# Nanobody variants against a Pseudomonadota toxin

The target is a toxin from Pseudomonadota, possibly a single domain of it.

Target sequence: MVRYRLTQAADQDFERIFEFGIDQFGLAQALEYQNGMKHRFDQLAQQPNLYQAVDHIRQGYRRSVYRAHSIYYRIDQELVLIVRILGRENPETSLPDQSDT

Starting nanobody, numbered sequentially along the chain: QWQLVESGGGLVQAGGSLRLSCTASGFTVPIYRTGWYRQTAGNEREWVALIVNNGRTVYADSVKGRFTISRDNAKNTVYLQMNSLKPEDTAVYYCTASLALRVPVEQNQYWGQGTPVTVSS

A model of the two together, with the target as the first chain:
Amino acid sequence: MVRYRLTQAADQDFERIFEFGIDQFGLAQALEYQNGMKHRFDQLAQQPNLYQAVDHIRQGYRRSVYRAHSIYYRIDQELVLIVRILGRENPETSLPDQSDT
Amino acid sequence: QWQLVESGGGLVQAGGSLRLSCTASGFTVPIYRTGWYRQTAGNEREWVALIVNNGRTVYADSVKGRFTISRDNAKNTVYLQMNSLKPEDTAVYYCTASLALRVPVEQNQYWGQGTPVTVSS
């Protein structure tokens, strides 16, 4: 089975989303959102090609939309690499040109 | 081996106080979140209080204003000061640590063995 990993930037995105969720909706809802997104990461590892390629934004990337956030990821051999998790940010300014680890 | 070791539980009268401690040892990667969950018989664990990566504290509504979580980074220890205790606070209290998700998922959430707290009426 394919495994997944987050880059440092995606890991920081993930924690920032959690902290914002606490501010806006409270801890219970923030935890629910975070756990749901973790389950989406599991789905990406199991079905890496399920979601749309977004080469027009940045070569080699795919995007999975989870509620209010877009999960930008790449498939690198036996690894799904989650590169950024963005809300309204312009992905062209936030996505790197190369695979980050 | 990594460890989370809780202490400070016990028996206390309603209206009393306890201070729980959780010391982390052996971790070689950053801990992004620490906190306390509790479990009553026949129920799932529920969160009580958390310190997130930026140092912010968050509390369940049922303990807000009565419990205070704090951190001593020099000692790798997180504390839960529990004041104005009620019989419904009776539970096993678990310390937990979340590591960065860059670490494999099966290894990013750690739990202590639990420390029982009984609040008598």
């Amino acid at each position: 089975m394919v495994r997944y990993r987050l880059t440092q930037a995606a890991d920081q995105d993930f924690e920032r989303i959690f902290e914002f969720g606490i501010d806006q909706f409270g801890l219970a809802q923030a935890l629910e959102y975070q756990n749901g997104m973790k389950h989406r990461f599991d789905q990406l590892a199991q079905q890496p090609n399920l979601y749309q390629a977004v080469d027009h934004i940045r070569q080699g990337y795919r995007r999975s939309v989870y509620r209010a956030h877009s999960i930008y990821y790449r498939i690198d051999q036996e690894l799904v690499l989650i590169v950024r998790i963005l809300g309204r940010e312009n992905p062209e300014t936030s996505l790197p040109d190369q695979s980050d680890t | 081996q990594w460890q989370l070791v809780e202490s400070g539980g016990g028996l206390v009268q309603a209206g009393g106080s306890l201070r729980l401690s959780c010391t982390a040892s052996g971790f070689t990667v950053p801990i992004y979140r620490t906190g306390w969950y509790r479990q009553t018989a026949g129920n799932e664990r529920e969160w009580v209080a958390l310190i997130v990566n930026n140092g912010r504290t968050v509390y369940a509504d049922s303990v807000k204003g009565r419990f205070t979580i704090s951190r001593d980074n020099a000692k790798n220890t997180v504390y839960l000061q529990m004041n104005s205790l009620k019989p419904e606070d009776t539970a096993v209290y678990y310390c937990t640590a979340s590591l960065a998700l860059r670490v494999p998922v099966e290894q990013n959430q750690y739990w202590g063995q639990g420390t029982p707290v009984t609040v008598s009426s």

All structures and binding effects here are computed predictions, not measurements.

## V52→L + V58→N + V105→R

Variant V52→L + V58→N + V105→R roughly matches the start in predicted affinity, so the start remains the incumbent. In the binder's CDR2, L52 rests against target E19 instead of F18, while N58 keeps valine's contacts with target I22 and L27. In CDR3, V105 only grazes target Y4, and arginine finds no steady partner.

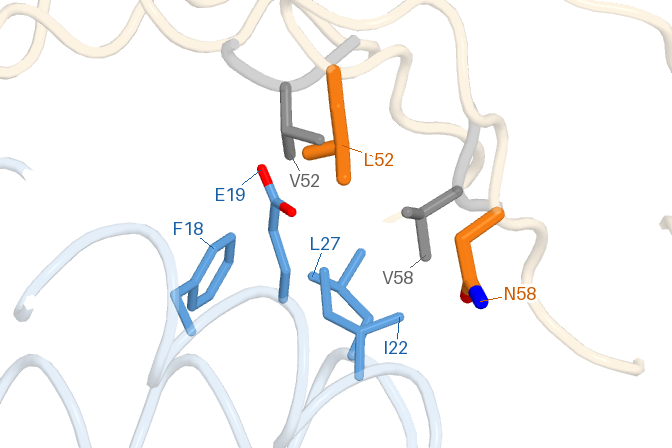
V58→N and V52→L beside target F18, E19, I22 and L27, with old side chains gray, new ones orange and target residues blue. Each close-up shows one of several predicted models, with close polar atoms joined by dashes; a bond that most other predictions lack is treated as absent in the text.

## R33→L + V52→Y

According to the prediction, R33→L + V52→Y makes the binder worse at holding the target. In the incumbent, R33 of CDR1 forms a salt bridge with target E15 and a hydrogen bond to Q34, and shares target F18 with V52. The variant cannot be placed reliably, so lost polar bonds and crowding by tyrosine are only possible causes.

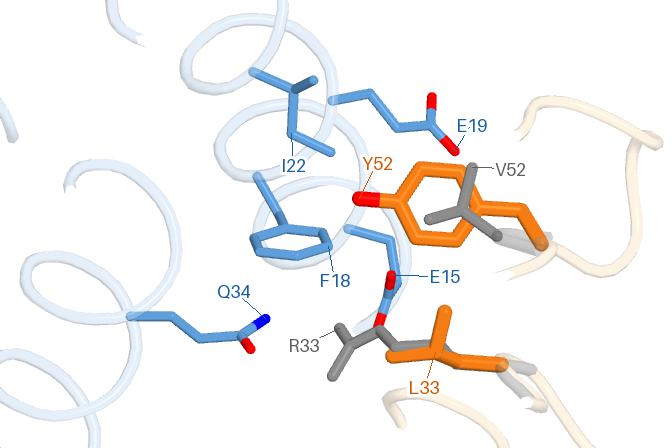
R33→L + V52→Y laid onto the earlier design's pose, near target E15, F18 and Q34.

## S98→D

If S98→D is introduced, the predicted verdict for binding is a large improvement, and this variant becomes the incumbent. The CDR3 serine has no lasting contact, whereas aspartate forms a salt bridge with K38 on a target helix. That charge pair may settle the wider interface: binder N54 and N108 gain hydrogen bonds to target E15 and Y4, respectively, and binder R56 gains a salt bridge with target E19.

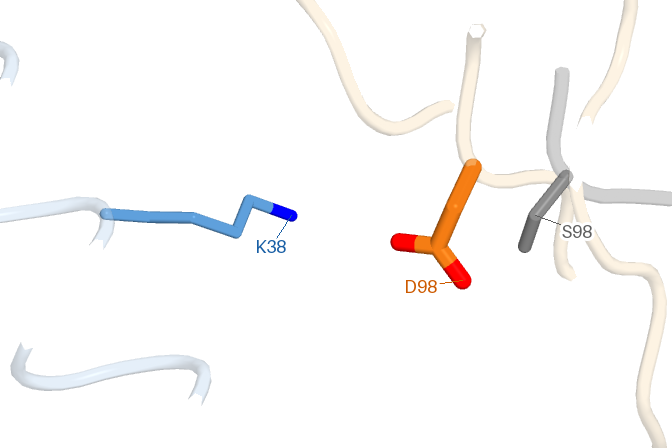
S98→D beside target K38.

## N108→F

Variant N108→F loses predicted affinity and is dropped. In CDR3, N108 hydrogen-bonds to target Y4 and K38. Phenylalanine lies against Y4 but can make neither bond, which suggests that polar contacts matter more here than added hydrophobic surface.

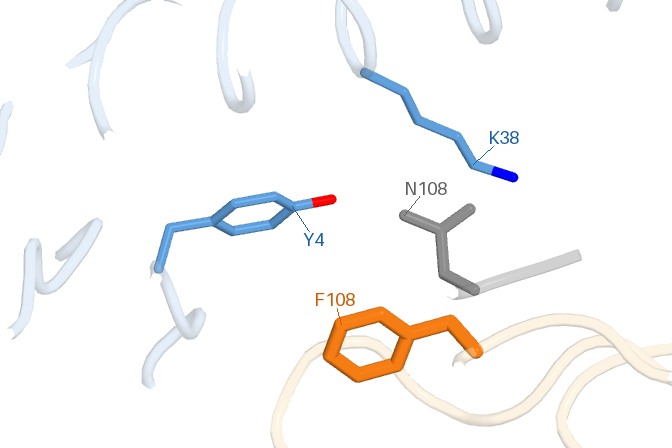
N108→F beside target Y4 and K38.

## R56→Y + L101→D + R102→L

The prediction has R56→Y + L101→D + R102→L holding the target far less well, with no dependable bound structure. The incumbent's R56 pairs with target E19 and D23, and its R102 with target D11. Its L101, in CDR3, nestles among target L6, F14 and F41. Removing salt bridges and putting a charge in that hydrophobic patch could both be costly.

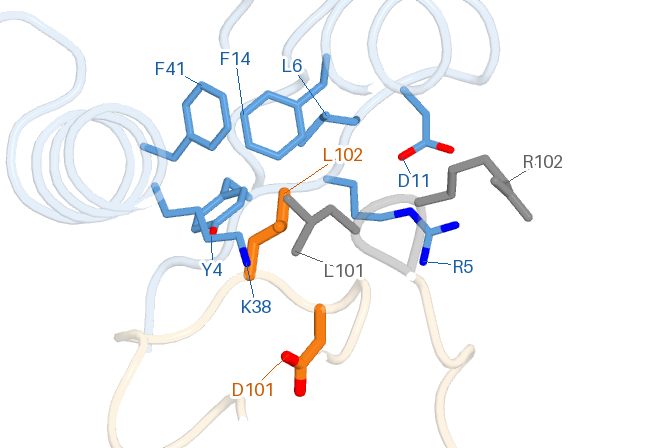
L101→D and R102→L near target L6, D11, F14 and F41.

## Y32→H + N54→R + R102→W

With Y32→H + N54→R + R102→W, the computed verdict is impaired binding. In CDR1, H32 reaches target D11 and E15, where the incumbent's tyrosine has no steady contact. However, R54 gives up the hydrogen bond to target E15, and W102 stays against target Q8 and D11 without arginine's salt bridge. These losses may outweigh what histidine adds.

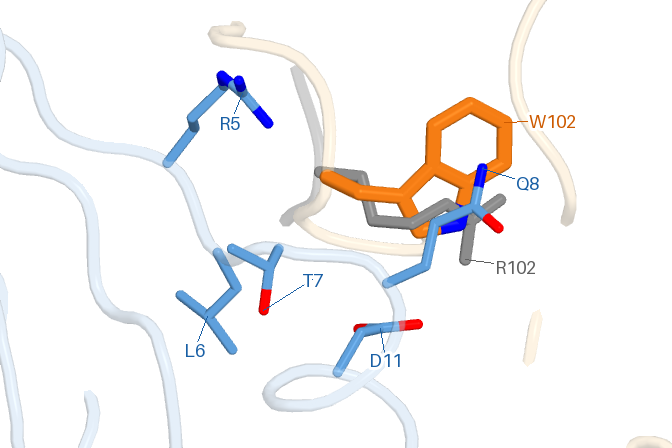
R102→W beside target Q8 and D11.

## Y32→I + N54→F + N108→Y

Variant Y32→I + N54→F + N108→Y shows a loss in predicted affinity. Binder I32 merely brushes target E15, and F54 loses asparagine's hydrogen bond to it. Binder Y108 lies against target Y4 and bonds to its backbone, but no longer bonds to K38. Trading polar contacts for bulk is a plausible cause.

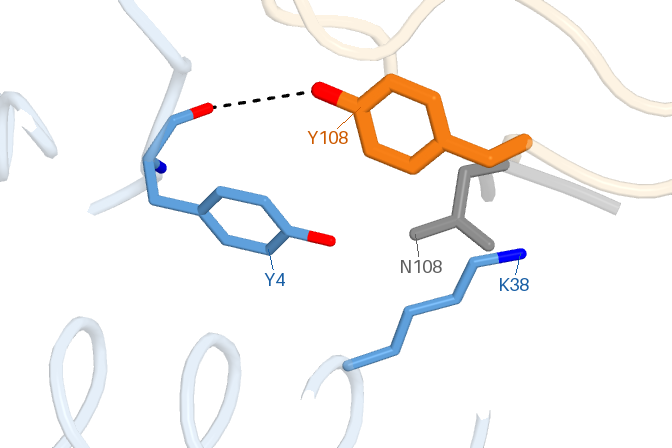
N108→Y beside target Y4 and K38.

## Y32→H + L50→D + P104→L

As modelled, Y32→H + L50→D + P104→L weakens the binder's hold. H32 hydrogen-bonds to target D11 and E15, and L104 in CDR3 keeps proline's contacts with target R3, R5 and L79. In CDR2, D50 loses leucine's packing against target L27 and L31, a greasy surface that probably suits a charge poorly. Three other binder residues also lose polar bonds.

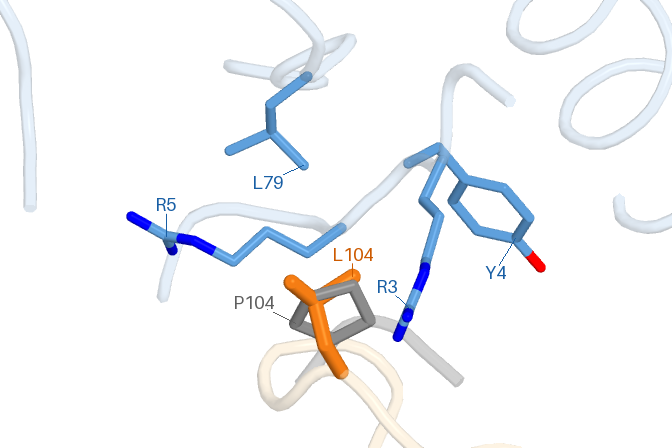
P104→L near target R3, R5 and L79.

## L50→V + R56→K + R102→D

If L50→V + R56→K + R102→D is introduced, binding is expected to be severely impaired, and no trustworthy complex emerges. Position 102 pairs with target D11 in the incumbent, so reversing its charge could cause repulsion. The shorter side chains at binder positions 50 and 56 may also reach their partners less well.

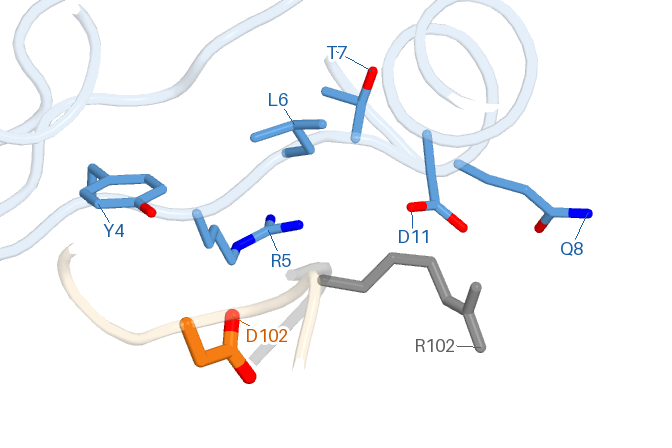
R102→D laid onto the earlier design's pose, near target Q8 and D11.

## Y32→K + R56→Y + P104→V

Variant Y32→K + R56→Y + P104→V brings a large predicted affinity loss. Tyrosine cannot replace R56's salt bridges to target E19 and D23, and losing proline may loosen CDR3 where it meets the target's strands. With the variant's placement uncertain, both explanations are tentative.

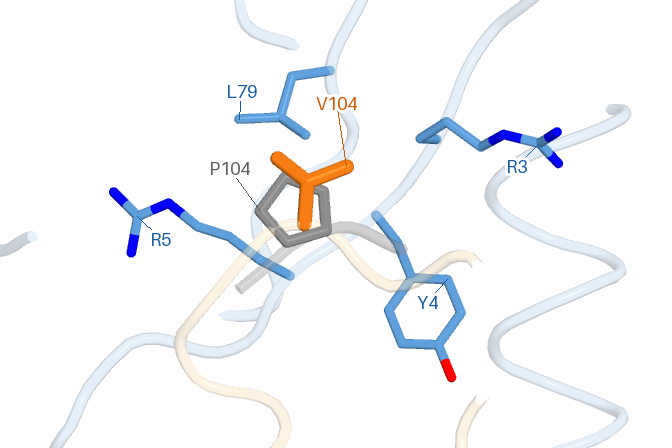
P104→V near target R3, R5 and L79.

## Y32→R + R56→K + P104→R

According to the prediction, Y32→R + R56→K + P104→R leaves the binder with a poorer grip. R32 gains salt bridges to target D11 and E15, but K56 retains only target D23, losing E19 and I22. R104 also brings its positive charge close to target R3, which is probably unfavorable.

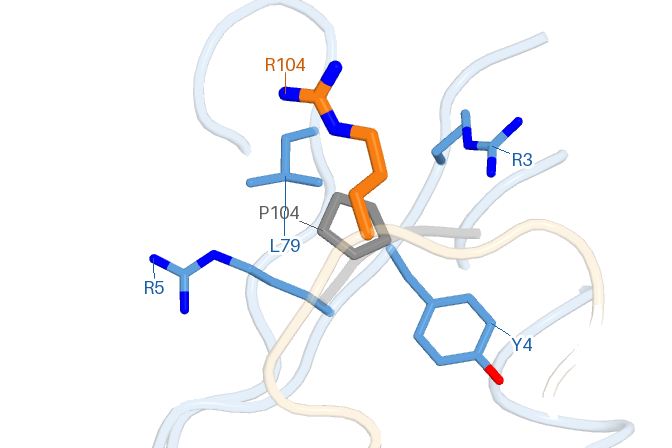
P104→R near target R3, R5 and L79.

## D98→W

If D98→W is introduced, the predicted verdict is impairment. Tryptophan hardly reaches target K38 and cannot form aspartate's salt bridge. The bonds that binder N54 and R56 gain with S98→D disappear too, supporting the idea that this charge pair steadies other contacts.

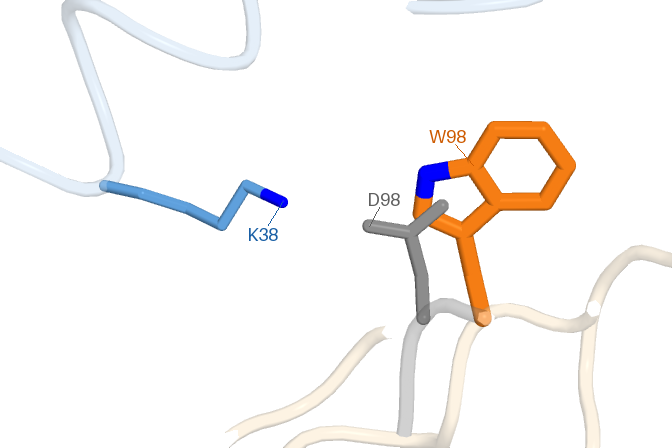
D98→W beside target K38.

## R33→M + V52→L + N108→T

Variant R33→M + V52→L + N108→T gains predicted affinity and becomes the incumbent, carrying D98 forward. M33 stays against target F18 but gives up the hydrogen bond to Q34. L52 packs against target F18 and E19, which valine only skims, while T108 has just glancing contact with target Y4 and K38. Better hydrophobic cover of F18 may offset the lost hydrogen bonds, though no swap is tested alone.

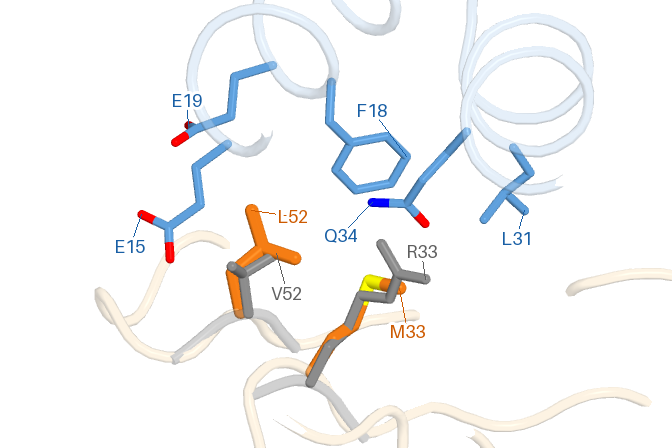
R33→M and V52→L near target F18, E19 and Q34.

## L50→M

By the prediction, L50→M makes the binder about as good at holding the target as before, so the incumbent stays. Methionine keeps contact with target L27 and loses L31, suggesting that the latter is dispensable for this position.

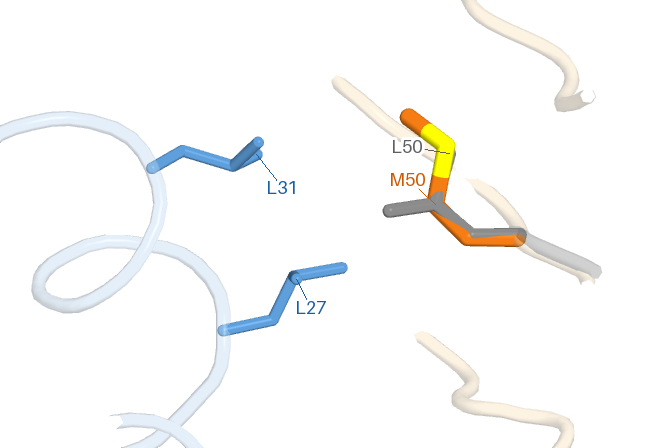
L50→M beside target L27 and L31.

## L50→F

With L50→F, the computed verdict is essentially no change, and leucine stays. Phenylalanine likewise keeps target L27 without L31, so several hydrophobic shapes seem acceptable. Elsewhere, binder P104 gains contact with target Y4, while binder E106 loses a salt bridge to target R3.

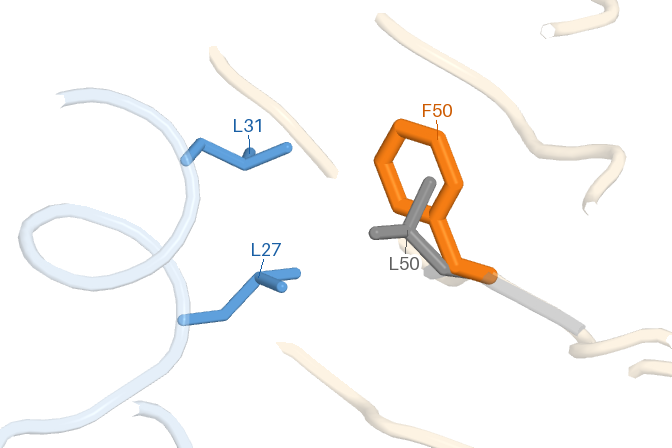
L50→F beside target L27 and L31.

## L50→I + A100→S

Variant L50→I + A100→S yields a predicted affinity gain and takes over as incumbent. I50 keeps target L27 and exchanges L31 for F18, perhaps a better fit for its branched shape. Position 100 in CDR3 has no steady target contact before or after, so the contacts cannot show what serine contributes. Binder E106 again loses its salt bridge.

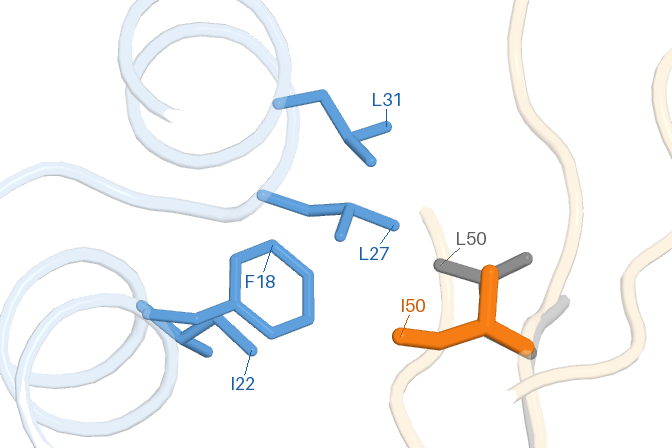
L50→I near target F18, L27 and L31.

## R56→Y + D98→Q + T108→D

The prediction is that R56→Y + D98→Q + T108→D worsens the binder's hold. Y56 replaces salt bridges with packing against target E19 and a hydrogen bond to D23. Q98 leaves target K38 to hydrogen-bond with Q34. D108 turns threonine's hydrogen bond with K38 into a salt bridge, which apparently does not compensate.

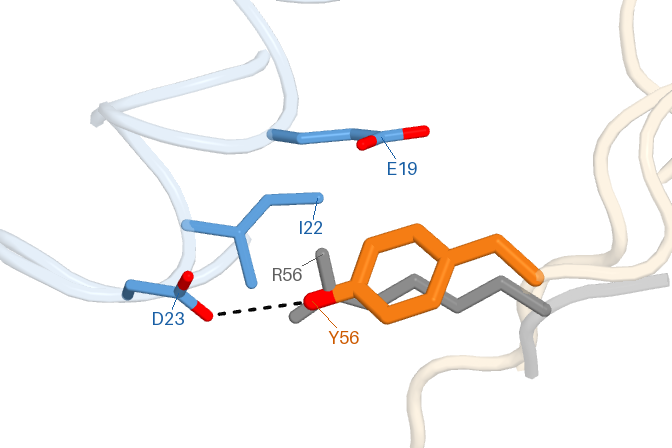
R56→Y near target E19, I22 and D23.

## I50→Y + V105→W

If I50→Y + V105→W is introduced, the predicted verdict is a large impairment. Y50 touches target L27 and L31 but leaves F18, and W105 loses the backbone hydrogen bond that V105 makes with target R3. The bulky rings may disturb both regions, but their effects cannot be separated.

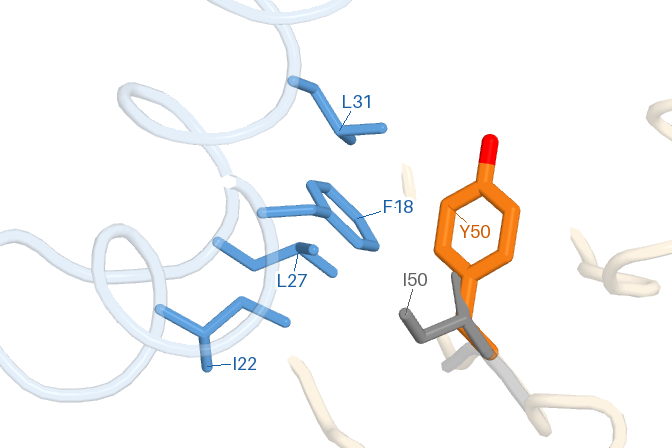
I50→Y near target F18, L27 and L31.

## R33→M + L50→I + V52→L + S98→D + A100→S + N108→T

The best-ranked design carries these six swaps. Its predicted binding is far better than the start's, and its interface is modelled with confidence.

Final sequence: QWQLVESGGGLVQAGGSLRLSCTASGFTVPIYMTGWYRQTAGNEREWVAIILNNGRTVYADSVKGRFTISRDNAKNTVYLQMNSLKPEDTAVYYCTADLSLRVPVEQTQYWGQGTPVTVSS

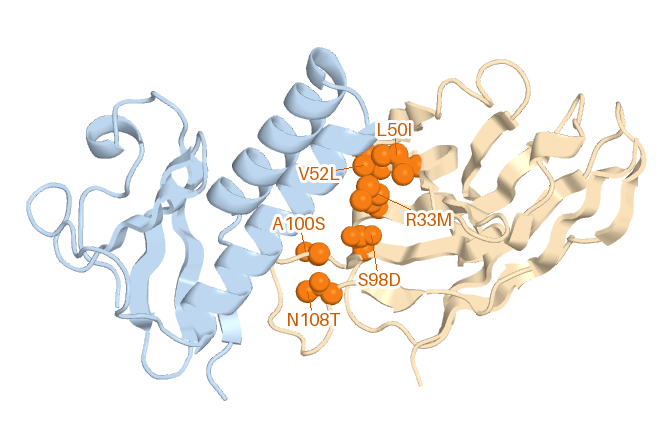
The whole final complex, with the target pale blue, the binder pale orange and side chains that differ from the start as orange spheres.

## What the target wants from a binder

The predictions favor complementary charges along the target's helices. The clearest case is binder D98 opposite target K38, supported by single swaps. Binder R56 spans target E19 and D23, while small polar residues at binder positions 54 and 108 supply hydrogen bonds.

They also favor hydrophobic cover of target F18, I22 and L27, provided by binder M33, W47, I50, L52 and V58. In CDR3, L101 fills the patch at target L6, F14 and F41 and bonds backbone to backbone with L6. Binder R102 lies against target Q8 and D11, and binder P104 and V105 meet the target's strands.

The predictions disfavor large aromatics at binder positions 98 and 108. Evidence from combined swaps also argues, less firmly, against acids at 50, 101 or 102, a positive charge at 104, replacing R56, and pairing tyrosine at 50 with tryptophan at 105.